The starting design was an 85-residue minibinder that lay against its target, an anti-sigma factor antagonist from Streptomyces, mainly through its third strand and second helix.

Target sequence: MGTTADLSQGYRVIRATGELDILTTPLLAGKLAEAQRGNRIPYLVADLTDVTFMDCTALGPLCTTRARCLDRTGWLRLVYSGRAVGLLLRAVDLTGAFPRYATVDAARQGVASAGCH

Starting binder sequence: MEELIEELEEILKEIFKEYVIVGIKRDPGNKDLIIYVEYKNPKTGEEKQKYIFAAFPYDDEEELEKMLKKRIERFKKYLELQKKQ

In silico complex, binder last:
Amino acid sequence: MGTTADLSQGYRVIRATGELDILTTPLLAGKLAEAQRGNRIPYLVADLTDVTFMDCTALGPLCTTRARCLDRTGWLRLVYSGRAVGLLLRAVDLTGAFPRYATVDAARQGVASAGCH
Amino acid sequence: MEELIEELEEILKEIFKEYVIVGIKRDPGNKDLIIYVEYKNPKTGEEKQKYIFAAFPYDDEEELEKMLKKRIERFKKYLELQKKQ
């Protein structure tokens, strides 16, 4: 699982690939915590486009990071397109907290995908 | 397929300890497999809130079998790492 942060333009990108599960969640949590450090307002994009599986072990760090970003007037936005991430978020009723963004550029601009299919 | 589901249930019961009830349900209408985790009060037997732990889609039985084998492998690896420390 890989992650990146892009400090240009006042936002940061954390990219994950493959499995977000009990084995990889600590790495994700660490990358999210690092990305929100500092005195800048945390505007974070978690790019999950290439995530093939996700279970609830990954939701904890995402929700914690979202809350921290919001507390500092920032945001955490998720990019996902695969069935795995979307299905889990719908099943646990978190699509309101994590609306779908189709691309990093859309997430940066706050342009969420339509919720209707 | 039933053997893989039973193996996954047994591994998850070990991970979630004795006070958690693990249920795995196939939803063939939506082609989803859903893993539930439920905590019961051990003294009263009263159910606590049931959580969806995982939900993953599949297109056919072959994909589902592949996904189950992968989940089993990953959880087994977690248990092995836990035992080393």

All structures and binding outcomes described here came from computation rather than measurement.

On the third strand, binder F53 made a backbone hydrogen bond with target C56, while binder I52, A55 and P57 lined the target's helical stretch from R83 to V92. On the second helix, binder R71 and R74 faced the target's acidic E19 and D21, and binder F75, K77 and Y78 covered target I22 and L23. Every mutation was made in the binder, on the best design so far.

Consider F53->L/P57->G. Relative to the starting design, predicted affinity was lowered. Binder F53 had rested on target D55 and T57 and bonded to C56, whereas the leucine met target F53 in a shifted pose. Glycine kept none of the proline's contacts with target R83, A84 and L87, and binder I52 left target A91 and V92. Either mutation could have unsettled the strand.

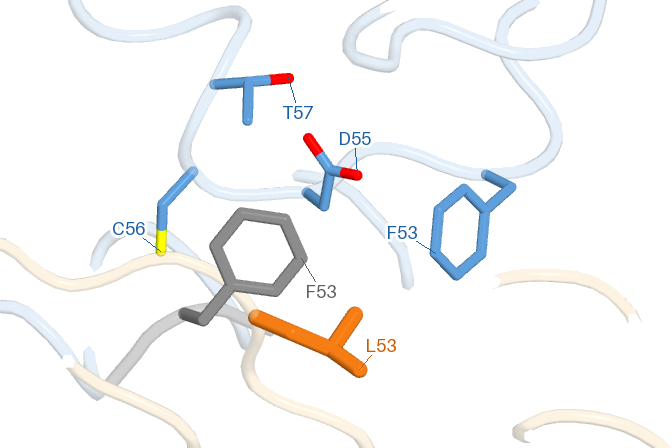
F53->L near target F53, D55, C56 and T57, with the old side chain gray, the new one orange and target residues blue. Throughout, dashed lines are the polar contacts of just the one model drawn; the text goes by what most predictions agree on, which may be fewer bonds.

For A54->L/K70->R, computed affinity showed no real departure from the starting design. Leucine kept the alanine's contact with target D55 and also reached target F53. Arginine formed a salt bridge with target E19, which the lysine had only grazed, but binder R74 stopped resting on E19. The added contacts brought no evident benefit, and the mutations were not kept.

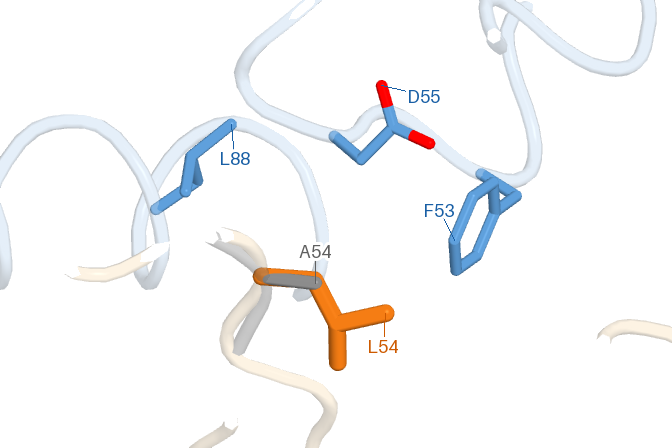
A54->L beside target F53, D55 and L88.

Against the target, the I52->F/R71->H variant was predicted to perform far worse than the starting design. Binder I52 had sat against target A91 and V92, and binder R71 had paired with target E19 and D21. The variant could not be placed reliably, so its contacts were unknown. Crowding by the phenyl ring and the loss of a positive charge were both plausible causes.

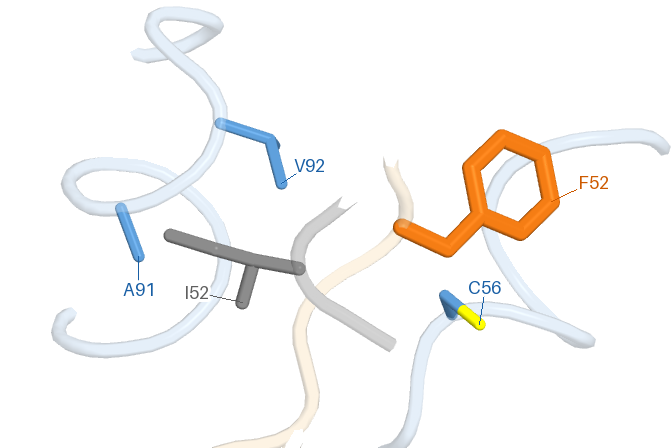
I52->F with target C56, A91 and V92.

The I15->Q/E63->D variant was predicted to engage the target less strongly than the starting design did. Binder I15, in the first helix, had only brushed target I22, and neither E63 nor the new residues held a steady contact. Yet the pose moved, breaking the backbone bond to target C56 and parting binder I52 from target A91 and V92. Contacts at the mutated sites did not explain this movement.

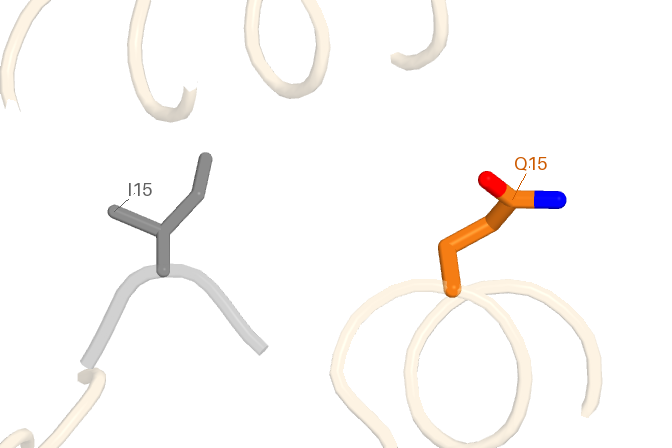
I15->Q, with the old binder laid onto the new pose and no target residue close enough to draw.

The A54->M/R74->K variant looked like a step backward in the predictions. Methionine touched target F53 and D55, as leucine had done at this position. Lysine preserved the arginine's contact with target L23 and its salt bridge to D21, and paired with E19 too. These contacts gave no clear reason for the decline, a reminder that keeping a charge does not ensure an equivalent design.

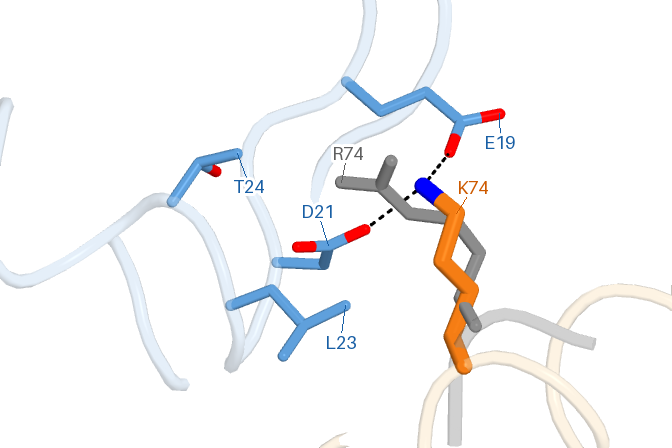
R74->K among target E19, D21, L23 and T24.

With D32->M/K77->S, modelled affinity was lowered relative to the starting design. Methionine, on the second strand, lay against target L87 as the aspartate had, but serine scarcely reached target L23, which the long lysine had covered. Binder A55 also lost target L87, and binder R71 lost its salt bridge to target D21. Poorer coverage of the target's leucines may have contributed.

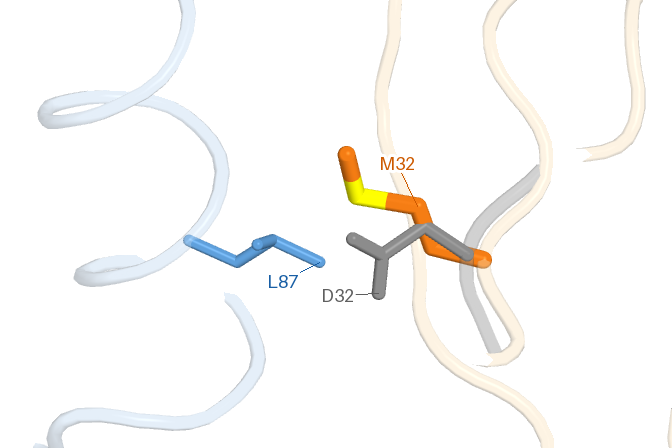
D32->M next to target L87.

The affinity prediction for D32->E/I52->V was essentially that of the starting design, which was retained. Glutamate stayed on target L87, and valine still met target A91 and V92. Each mutation changed the side chain by a single carbon while preserving its character, which probably explained the tolerance.

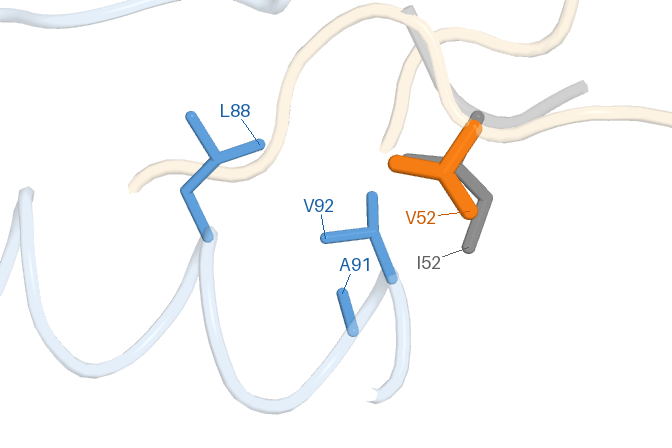
I52->V facing target L88, A91 and V92.

Against the target, the I52->F/F53->N variant performed far worse in the calculations than the starting design. The new binder F52 lay on target D55, away from the A91 and V92 that isoleucine had covered. Binder N53 kept the backbone bond to target C56, but now rested on C56 and V92 instead of D55 and T57. An oily ring thus met an acid and a polar amide met an oily patch, probably a poor exchange.

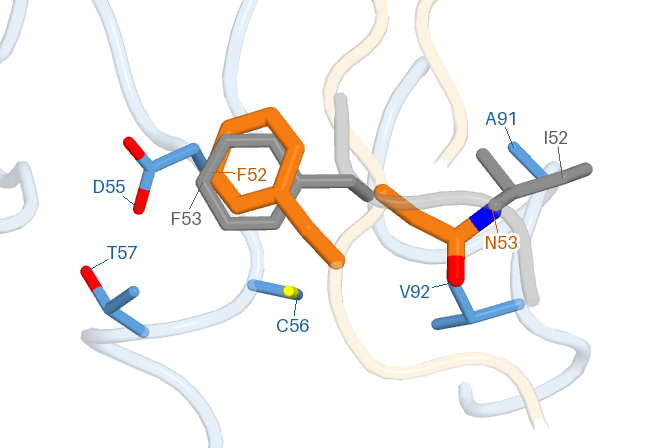
I52->F and F53->N with target D55, C56, T57, A91 and V92.

The K70->R/Y78->F variant was expected to engage the target about as strongly as the starting design did, and was not kept. Arginine again paired with target E19 while binder R74 lost its contact there. Phenylalanine covered target I22 and L23 just as tyrosine had, suggesting that the ring mattered more than its hydroxyl on this hydrophobic patch.

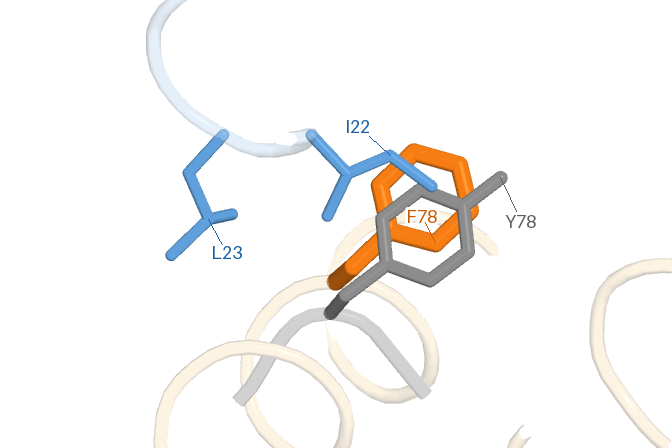
Y78->F against target I22 and L23.

The R71->Q/F75->Y variant looked like an improvement in predicted binding and became the best design so far. Glutamine replaced the arginine's salt bridges to target E19 and D21 with a hydrogen bond to D21, while staying on target F53. Tyrosine kept the ring contact with target I22 and added a hydrogen bond to target D55. Binder F53 also shifted its packing from target T57 to C56. Neutral hydrogen bond donors seemed to suit these acids, although neither mutation could be credited alone.

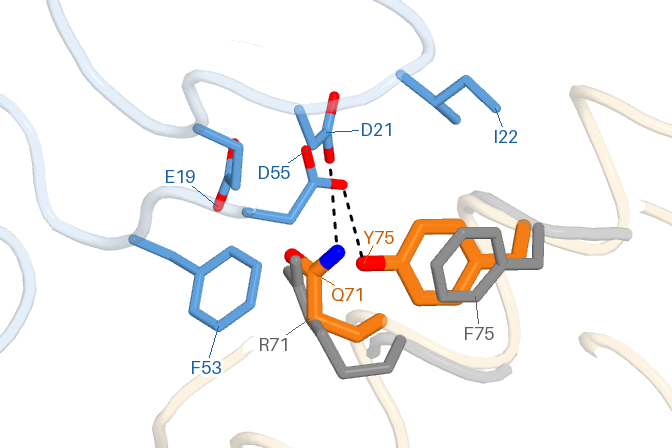
R71->Q and F75->Y among target E19, D21, I22, F53 and D55.

Consider G29->E/K70->R, made on the design now carrying Q71 and Y75. Predicted affinity was neither raised nor lowered, and the pair was dropped. Binder position 29, in a loop, had no steady target contact before or after. Binder K70 already formed a salt bridge with target E19 in this design, so arginine apparently had little to add.

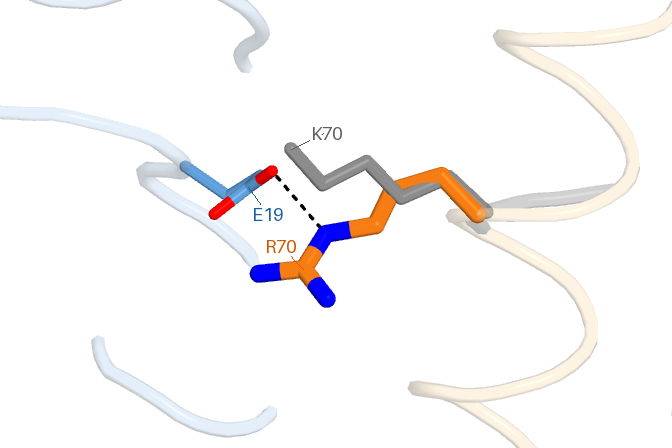
K70->R beside target E19.

For D32->E/I34->W, computed affinity improved over the best design so far, and both mutations were carried forward. Glutamate maintained the contact with target L87. Binder I34 had made no steady contact, but the larger tryptophan reached from the second strand to target L87 and A91, and binder F53 regained target T57. Fuller burial of the hydrophobic helix face was a reasonable explanation, though the tryptophan was not tested alone.

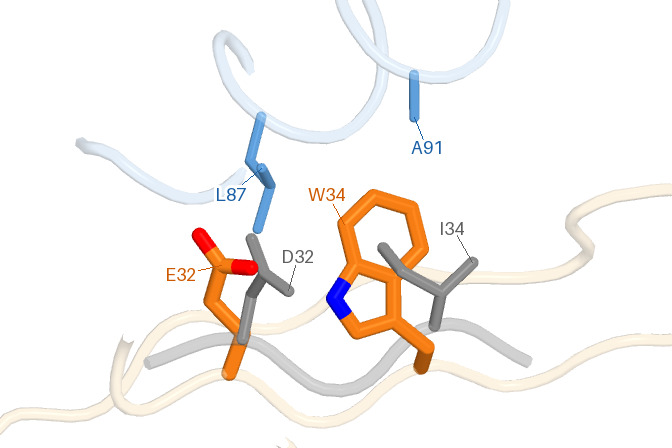
D32->E and I34->W with target L87 and A91.

Against the target, the K31->G/K70->R variant was predicted to perform worse than the best design so far. Arginine reproduced the lysine's contacts with target E19, while glycine gave up a glancing contact with target R83. Binder E32 gained a salt bridge to target R90, but binder W34 lost target L87 and binder P57 lost target A84. Since K70->R had been tolerated before, a second strand loosened by glycine seemed the likelier cause.

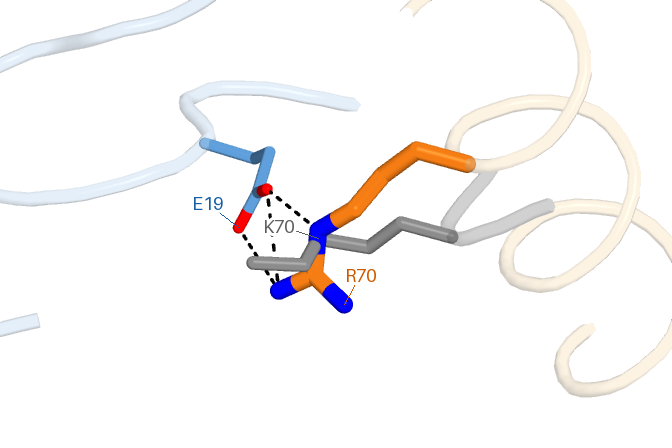
K70->R shown with target E19.

In the model, the I15->A/K70->R variant engaged the target about as strongly as the best design so far did, and did not replace it. Alanine lost the faint touch on target I22, but neighboring binder F16 came into contact there, perhaps compensating. Binder position 70 stayed paired with target E19, and binder F53 left target T57 at no evident cost.

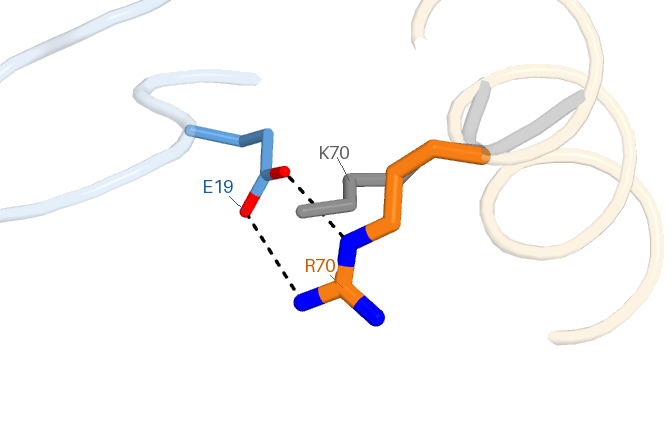
K70->R and the target's E19.

The K31->G/E38->Q variant looked like a large step backward in predicted binding. Glycine again lost the light contact with target R83, and binder E32 again paired with target R90. Binder I52, F53 and P57 lost target A91, T57 and A84, respectively. Binder position 38 had no steady target contact in either form, so these second-strand mutations may have acted indirectly, through the sheet that supported the third strand.

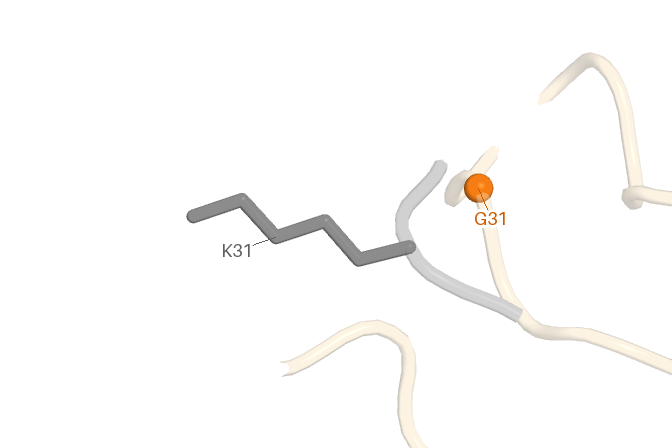
K31->G, with the old binder overlaid on the new pose and no target residue near enough to show.

With N30->S/F56->Q, predicted affinity fell far below that of the best design so far. Serine lost the asparagine's marginal contact with target R83. Binder F56 had leaned on target F53, whereas glutamine lay against target R83 and L87, hydrogen bonding to R83. The pose shifted, and the backbone bond to target C56 passed from binder F53 to I52. The strand appeared to have slipped out of register, possibly for want of its aromatic anchor.

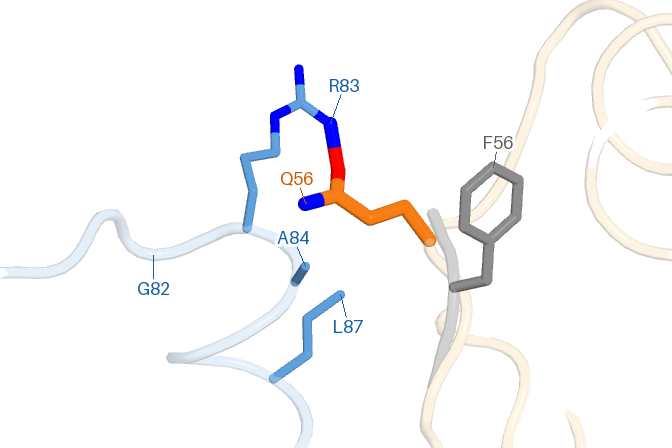
F56->Q near target G82, R83, A84 and L87, with the old binder laid onto the new pose.

For A55->I/D59->E, modelled affinity stayed level with the best design so far, which was retained. Isoleucine touched target L87 as alanine had, while binder W34 lost that contact. Glutamate gave up the aspartate's salt bridge to target R83, but binder E32 formed one instead and binder N30 added a backbone hydrogen bond to R83. The losses and gains seemed to balance.

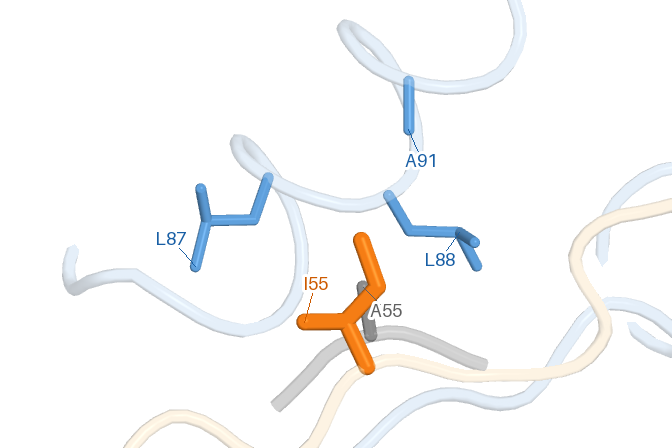
A55->I beside target L87, L88 and A91.

Against the target, the E32->L/Y58->E variant was computed to perform worse than the best design so far. Leucine remained on target L87, and the new glutamate formed no steady contact with target R83, which the tyrosine had skimmed. Binder W34, F53 and P57 lost packing against target L87, C56 and A84, respectively. Both mutations looked chemically complementary to the nearby target residues, but they may have disturbed the surrounding fit.

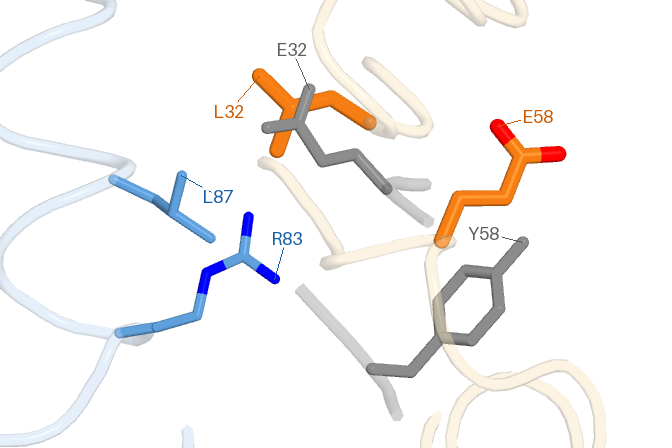
E32->L and Y58->E with target R83 and L87.

The best design overall carried D32->E/I34->W/R71->Q/F75->Y. It was predicted to bind better than the starting design, and its interface was modelled with confidence.

Final binder sequence: MEELIEELEEILKEIFKEYVIVGIKRDPGNKELWIYVEYKNPKTGEEKQKYIFAAFPYDDEEELEKMLKKQIERYKKYLELQKKQ

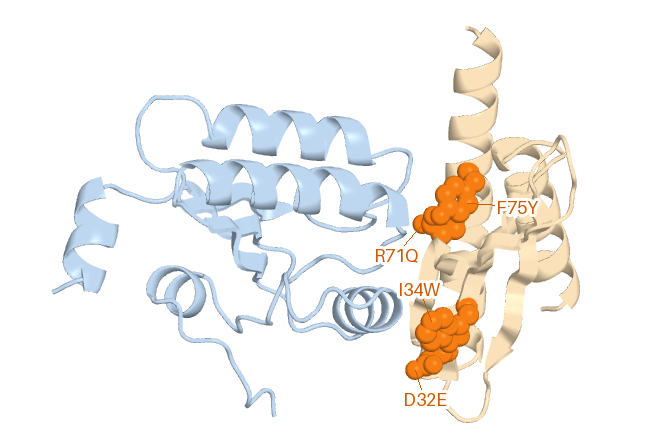
The whole final complex, with the target pale blue, the binder pale orange and the side chains that differ from the start as orange spheres.

Taken together, the predictions favored a binder strand held in register by the backbone bond from binder F53 to target C56, with hydrophobic side chains along it. Isoleucine or valine suited binder position 52 by target A91, binder F56 rested on target F53, and binder P57 covered target R83, A84 and L87. Leucine at binder position 54 and isoleucine at 55 were tolerated. On the neighboring strand, the favored pair was an acidic E32 and a large aromatic W34, lying over target L87 and A91.

Along the binder's second helix, the predictions favored the neutral donors Q71 and Y75 together, directed at target D21 and D55. Around them, the best design kept positive side chains at binder positions 70 and 74 by target E19 and D21, a long K77 on target L23, and an aromatic ring at 78 over target I22 and L23. Arginine offered no evident advantage over lysine at 70.

The predictions disfavored variants with phenylalanine at binder position 52, glycine at 31 or 57, a hydrophobic residue at 32, or no aromatic ring at 53 or 56. Because mutations always came in pairs, these warnings remained inferences, best supported where the pattern recurred. The favored designs added hydrogen bonds and hydrophobic coverage while leaving the strand's register intact.